# Substitutions in an antibody Fv against an SH3 domain-containing protein

The target was an SH3 domain-containing protein, or one domain of it: MSTMYEDVDIENPDGVSGDGNDICDGLIGVVVNCLSLNIREKASVDSDVIAEAKALDELKIDMVNSNDDWYAVCTVAGIEGFCMKKFIAVRK

The starting Fv, numbered sequentially along each chain, was: VH: QITLKESGPTLVKPTQTLTLTCTVSGFSVENFSVNWIRQPPGKALEWLGVIALLDVKEYNAAFMSRLTITKDNSKNQVVLTMNNMDPVDTATYYCARDTGRSESTEFLYWGQGTLVTVSS VL: DIQMTQSPSSLSASVGDRVTITCKASQDIENLLAWYQQKPGKAPKLLIYDASKRLTGVPDRFSGSGYGTDFTFTISSLQPEDIATYFCQQDFRIPPTFGQGTKLEIK

All structures and changes in binding were predicted by computation, and none was confirmed by measurement.

## Trial 1: L:E30I

We began with L:E30I in CDR-L1 (H: and L: mark the binder's heavy and light chains, and unprefixed residues are the target's). The glutamate lay against S44 and V45, hydrogen bonding to S44 and the V45 backbone. Modeling suggested that, upon this substitution, the binder lost a great deal of affinity. The variant could not be placed reliably, but isoleucine's side chain cannot form hydrogen bonds, which probably mattered.

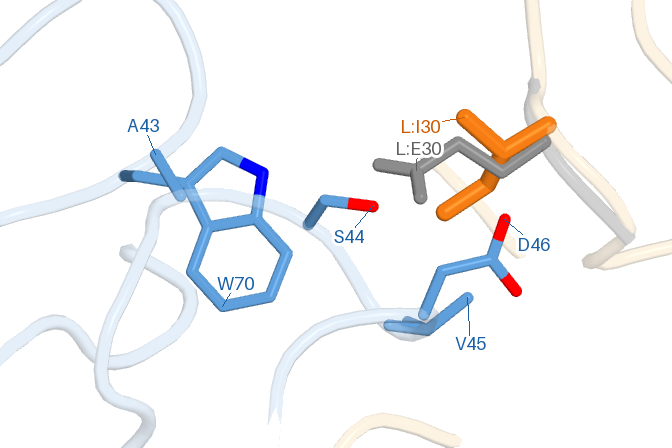
L:E30I laid onto the earlier pose, with the old side chain gray, the new one orange, and target residues including S44, V45 and D46 blue. Throughout, dashed lines are the polar contacts of just the one model drawn; a bond that most other predictions lack is treated as absent in the text.

## Trial 2: L:L32P

Back on the starting design, L:L32P replaced a CDR-L1 leucine that rested on V45 and M84. It appeared detrimental to predicted binding. Proline only grazed M84 and no longer reached V45, likely leaving this hydrophobic patch poorly covered.

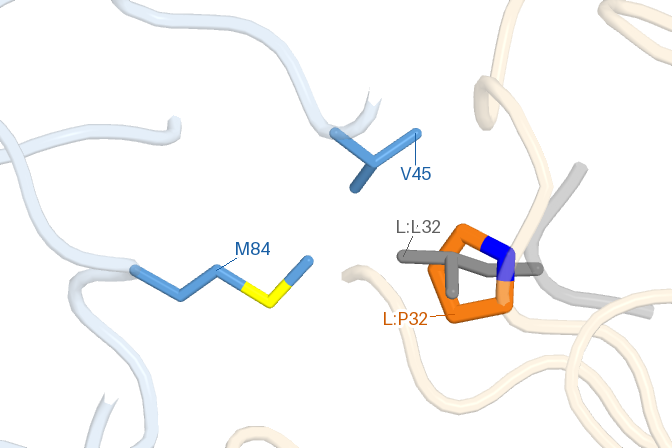
L:L32P with target residues V45 and M84.

## Trial 3: H:E106A

H:E106A removed a CDR-H3 glutamate that had no consistent contact with the target. The variant gained greatly in predicted affinity and became the parent sequence. Alanine made no lasting contact either, but H:L53 gained packing and a backbone hydrogen bond with V32, and H:S102 settled against F87. Removing the charge or bulk may have let the neighboring loops sit better.

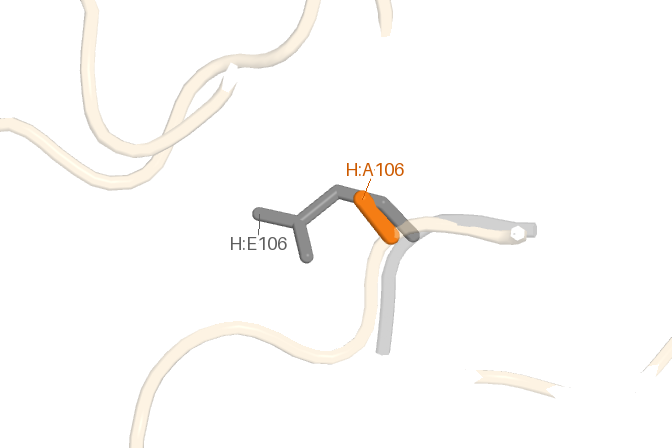
H:E106A, with no target residue near enough to draw.

## Trial 4: H:L53D/H:T105S

Next came H:L53D/H:T105S. The CDR-H2 leucine touched V32 and L56 and shared a backbone hydrogen bond with V32, while the CDR-H3 threonine bonded to K86 and touched F87. Following these substitutions, the target was predicted to be bound worse than by the parent sequence. Aspartate kept only L56, and serine only K86. Lost nonpolar packing was a plausible cause, though neither substitution was tested alone.

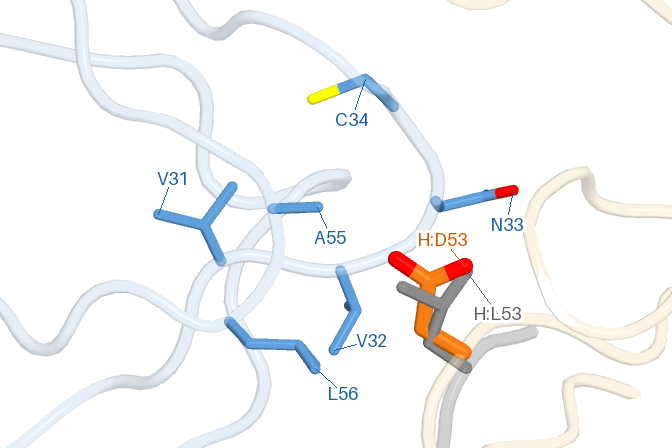
H:L53D with target residues including V32 and L56.

## Trial 5: H:E103D

H:E103D shortened a well-connected CDR-H3 residue. The glutamate formed a salt bridge with R40, hydrogen bonded to N38 and, through its backbone, to K86, and touched V45, W70 and M84. With aspartate, the complex was expected to be less stable. The new residue held no consistent contacts, suggesting that, in this background, one methylene less put its partners out of reach.

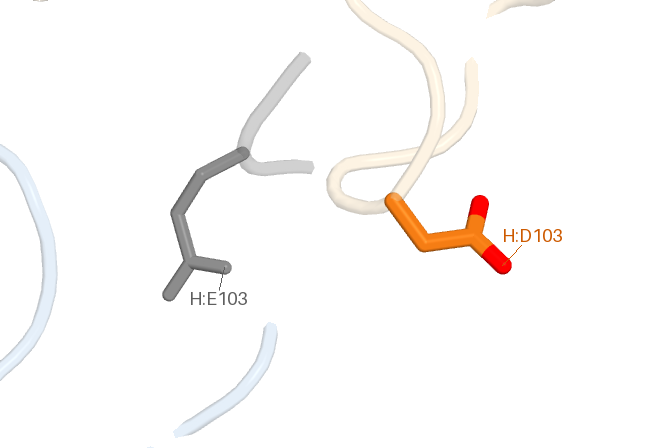
H:E103D, with the old binder laid onto the new pose and no target residue drawn.

## Trial 6: L:R93P

L:R93P replaced a CDR-L3 arginine that formed a salt bridge with D69. Modeling suggested that the binder roughly retained its affinity, and the parent sequence stayed. Proline merely brushed D69. Meanwhile K86 traded hydrogen bonds with H:E103 and H:T105 for a salt bridge with L:D91 and a bond to the L:F92 backbone. Either the arginine contributed little or this rearrangement compensated.

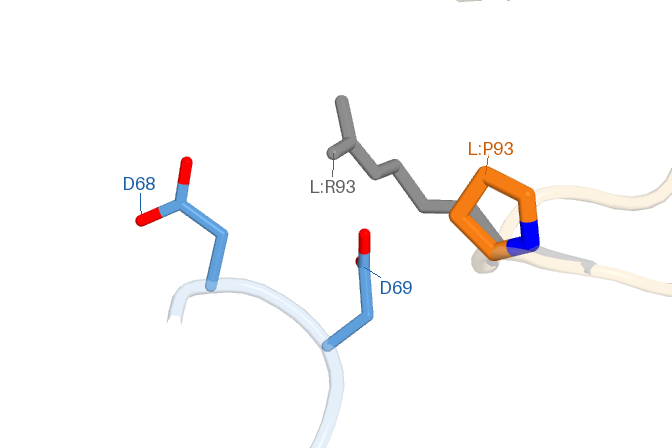
L:R93P with target residues D68 and D69.

## Trial 7: L:P95V

Further along CDR-L3, L:P95V changed a proline with no regular partner on the target. It appeared beneficial to predicted binding and joined H:E106A in the parent sequence. Valine found no partner either, and H:E103 lost its contact with W70, so the contacts did not explain the gain. Releasing proline's constraint on the backbone was one possibility.

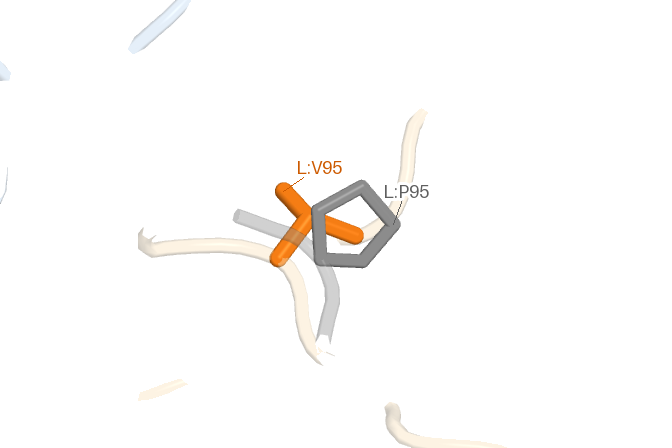
L:P95V, with no target residue near enough to draw.

## Trial 8: L:L32F

L:L32F put an aromatic ring where leucine met V45 and M84. The variant lost much of its predicted affinity. Phenylalanine still touched both, but L:E30 lost its hydrogen bond to S44, H:E103 its backbone bond to K86, and H:S102 its contact with F87. The larger ring probably fitted only at its neighbors' expense.

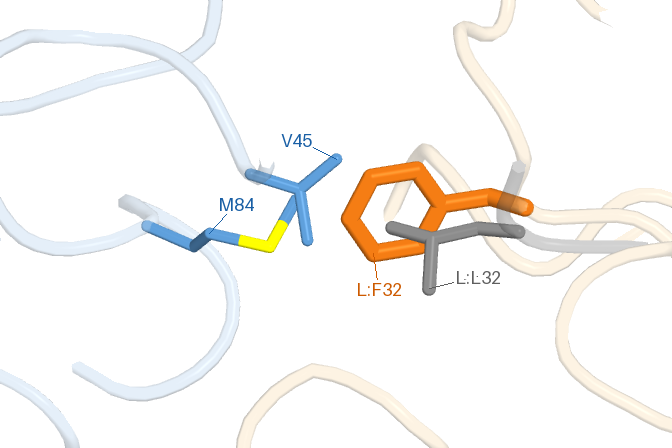
L:L32F with target residues V45 and M84.

## Trial 9: H:A52L/H:G100F

H:A52L/H:G100F enlarged two small residues. The CDR-H2 alanine scarcely reached V32 and N33, and the CDR-H3 glycine shared a backbone hydrogen bond with L35. Following the pair, the target was predicted to be bound better, and both entered the parent sequence. Leucine packed against V32 and N33, while phenylalanine covered N33, C34 and L35 and kept the backbone bond. Fuller coverage of this target loop likely outweighed H:V56 losing V32, although the two contributions could not be separated.

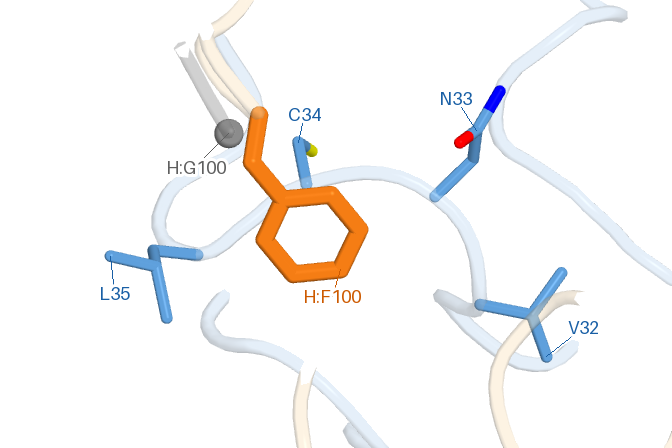
H:G100F with target residues V32, N33, C34 and L35.

## Trial 10: H:L54V/L:I94T

H:L54V/L:I94T trimmed a CDR-H2 leucine lying on L56 and a CDR-L3 isoleucine lying on K86. With both substitutions, the complex was expected to be far less stable. Valine still reached L56, but threonine hardly met K86, and the binder shifted on the target. Smaller side chains may have braced it less well, at either position or both.

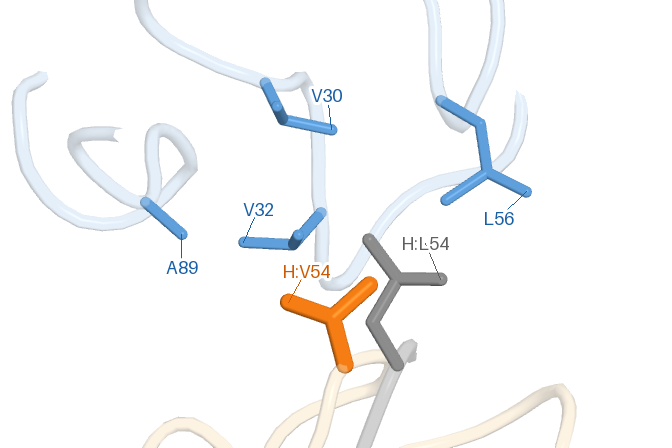
H:L54V with target residues V30, V32, L56 and A89.

## Trial 11: L:I94D

L:I94D exchanged that same isoleucine beside K86 for an acid. Modeling suggested that the binder lost affinity. Aspartate remained against K86 but formed no salt bridge. A lysine offers a nonpolar stem as well as a charged tip, and isoleucine probably suited that stem better than an unpaired carboxylate did.

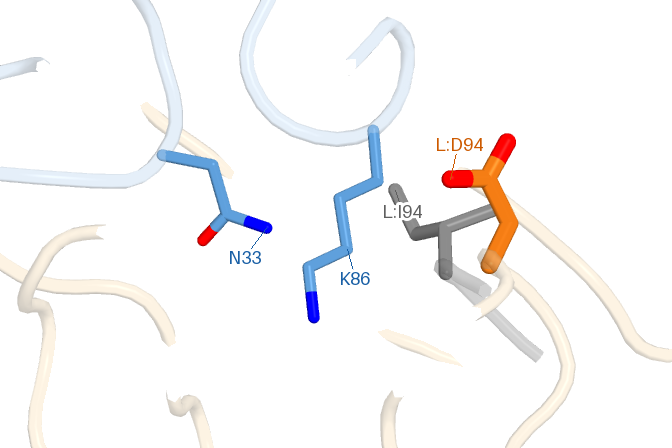
L:I94D with target residues N33 and K86.

## Trial 12: H:E103D

H:E103D returned, now on a parent sequence that also carried L:P95V and H:A52L/H:G100F. Here the glutamate engaged N38, R40, V45, M84 and K86. The substitution appeared largely inconsequential for predicted binding and was not kept. Aspartate lost N38 but preserved the R40 salt bridge, the backbone bond to K86, and packing with V45 and M84. Unlike in trial 5, the surrounding interface perhaps held the shorter acid within reach.

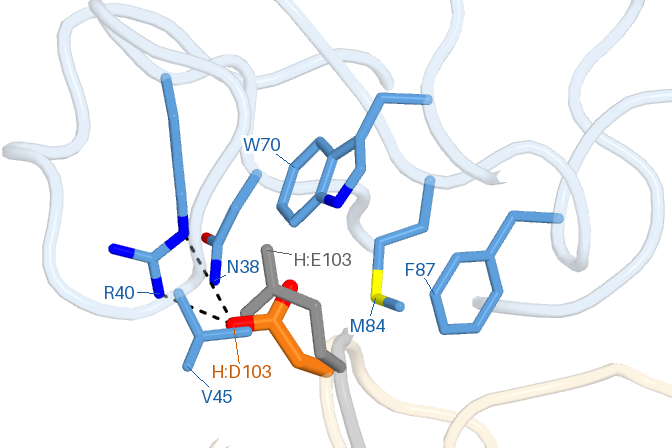
H:E103D with target residues including N38, R40, V45 and M84.

## Trial 13: H:T105E/L:L32I

H:T105E/L:L32I altered the threonine contacting K86 and F87 and the leucine covering V45 and M84. The variant lost predicted affinity. Isoleucine kept both partners. Glutamate kept F87 but moved its hydrogen bond from K86 to N33, while H:S33 lost its own bond to N33 and L:D91 gained a salt bridge with K86. Competition for N33 or isoleucine's different branching could have been responsible.

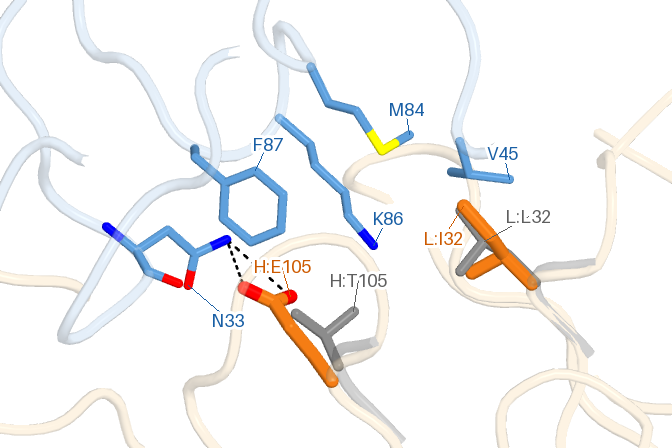
H:T105E/L:L32I with target residues N33, V45, M84, K86 and F87.

## Trial 14: L:N31Q/L:I94H

L:N31Q/L:I94H changed a CDR-L1 asparagine that skimmed V45, along with the isoleucine on K86. Following the pair, the target was predicted to be bound worse. Glutamine packed against V45 and histidine against K86, but L:E30 came close to the like-charged D46, H:S102 lost F87, and H:E103 lost its packing with R40. Repulsion and looser CDR-H3 packing may have contributed, though neither substitution could be singled out.

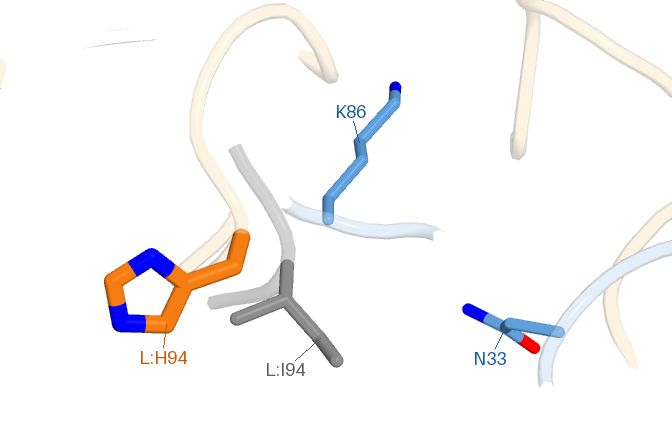
L:I94H with target residues N33 and K86.

## Trial 15: H:L53W/L:F92Q

H:L53W/L:F92Q replaced the leucine on V32 and L56 and a CDR-L3 phenylalanine on D69 and M84. With both, the complex was expected to be much less stable. No dependable binding geometry emerged, so there were no contacts to interpret. Crowding by tryptophan and loss of a nonpolar partner for M84 both remained conjectures.

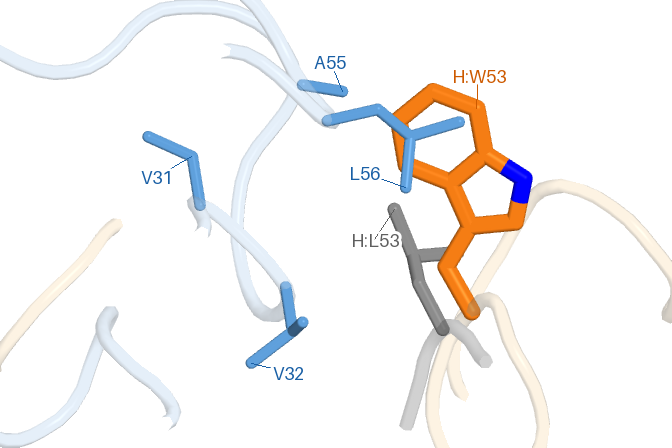
H:L53W laid onto the earlier pose, with target residues V31, V32, A55 and L56.

## Trial 16: L:F92Y

L:F92Y added a hydroxyl to the ring resting on D69 and M84. Modeling suggested that the binder retained about the same affinity, and the parent sequence stood. Tyrosine kept both contacts and added a hydrogen bond to W70. That bond may only have repaid the cost of taking the hydroxyl out of water.

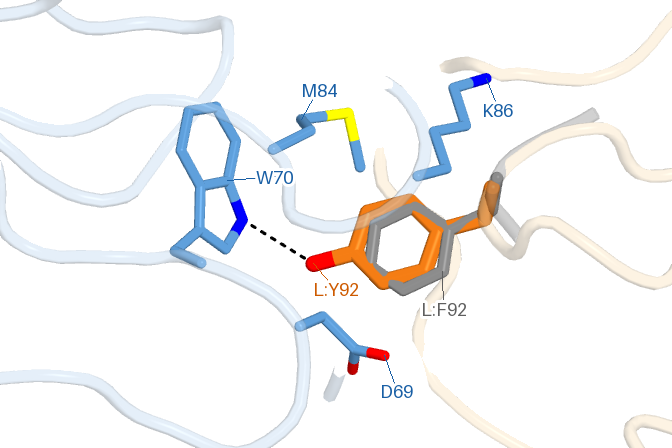
L:F92Y with target residues D69, W70, M84 and K86.

## Trial 17: L:F92L

L:F92L instead removed the ring beside D69 and M84. This appeared to matter little for predicted binding and was not carried forward. Leucine kept D69 and lost M84, while H:T105 gained packing against K86. Aromaticity therefore seemed dispensable here.

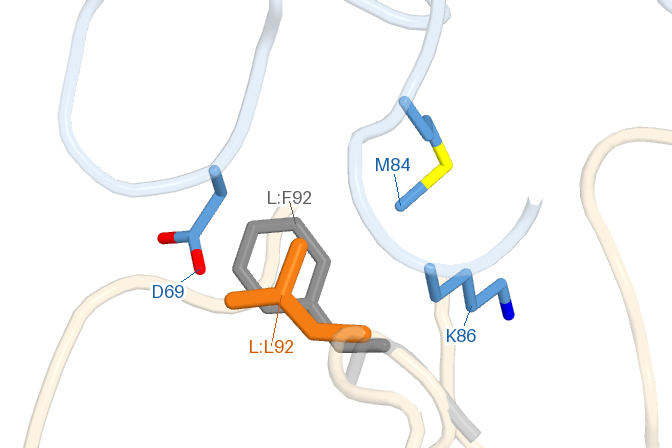
L:F92L with target residues D69, M84 and K86.

## Trial 18: H:S102V

H:S102V replaced a CDR-H3 serine that nestled against L37, N38 and F87 and hydrogen bonded to N38 through both backbone and hydroxyl. The variant lost predicted affinity. Valine only grazed F87, and the adjacent H:E103 lost packing with R40 and V45. A branched side chain without a hydroxyl probably could not sit so close to the target's backbone.

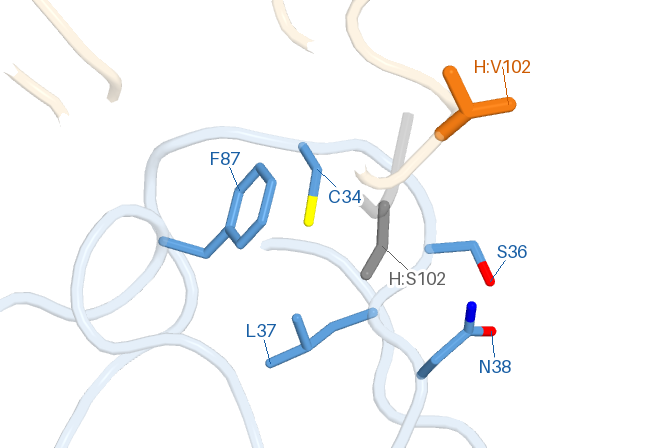
H:S102V with target residues including L37, N38 and F87.

## H:A52L/H:G100F/H:E106A/L:P95V

The best design of the series carried H:A52L/H:G100F/H:E106A/L:P95V. It was predicted to bind far better than the start, and its interface was modeled with confidence.

Its sequence was: VH: QITLKESGPTLVKPTQTLTLTCTVSGFSVENFSVNWIRQPPGKALEWLGVILLLDVKEYNAAFMSRLTITKDNSKNQVVLTMNNMDPVDTATYYCARDTFRSESTAFLYWGQGTLVTVSS VL: DIQMTQSPSSLSASVGDRVTITCKASQDIENLLAWYQQKPGKAPKLLIYDASKRLTGVPDRFSGSGYGTDFTFTISSLQPEDIATYFCQQDFRIVPTFGQGTKLEIK

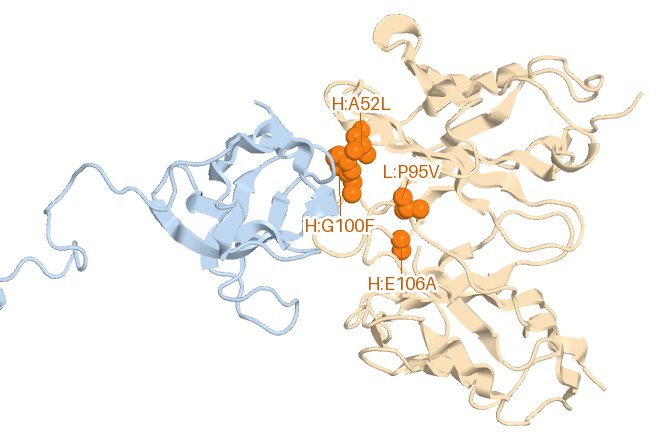
The whole final complex, with the target pale blue, the binder pale orange and side chains differing from the start as orange spheres.

So what did this target want? At the polar sites, the predictions favored a small hydroxyl side chain at H:102 against N38, an acid at H:103 facing R40, and glutamate at L:30 bonding to S44 and V45. At H:103, glutamate served in both backgrounds and aspartate in only one. Threonine at H:105 linked K86 and F87, although it was only ever changed as part of a pair.

Around these, the predictions favored nonpolar side chains of fitting size: leucine at L:32 on V45 and M84, isoleucine at L:94 along K86, and leucine at H:52 together with phenylalanine at H:100 over the loop from V32 to L35. The leucines at H:53 and H:54 covered L56, with support only from paired substitutions. Away from direct contact, alanine was preferred to glutamate at H:106 and valine to proline at L:95. There was some freedom at L:92, which accepted tyrosine or leucine, and at L:93, which accepted proline.

The predictions argued against hydrophobic replacements at L:30 and H:102, proline or phenylalanine at L:32, and polar or charged residues at L:94, even an acid beside the target's lysine.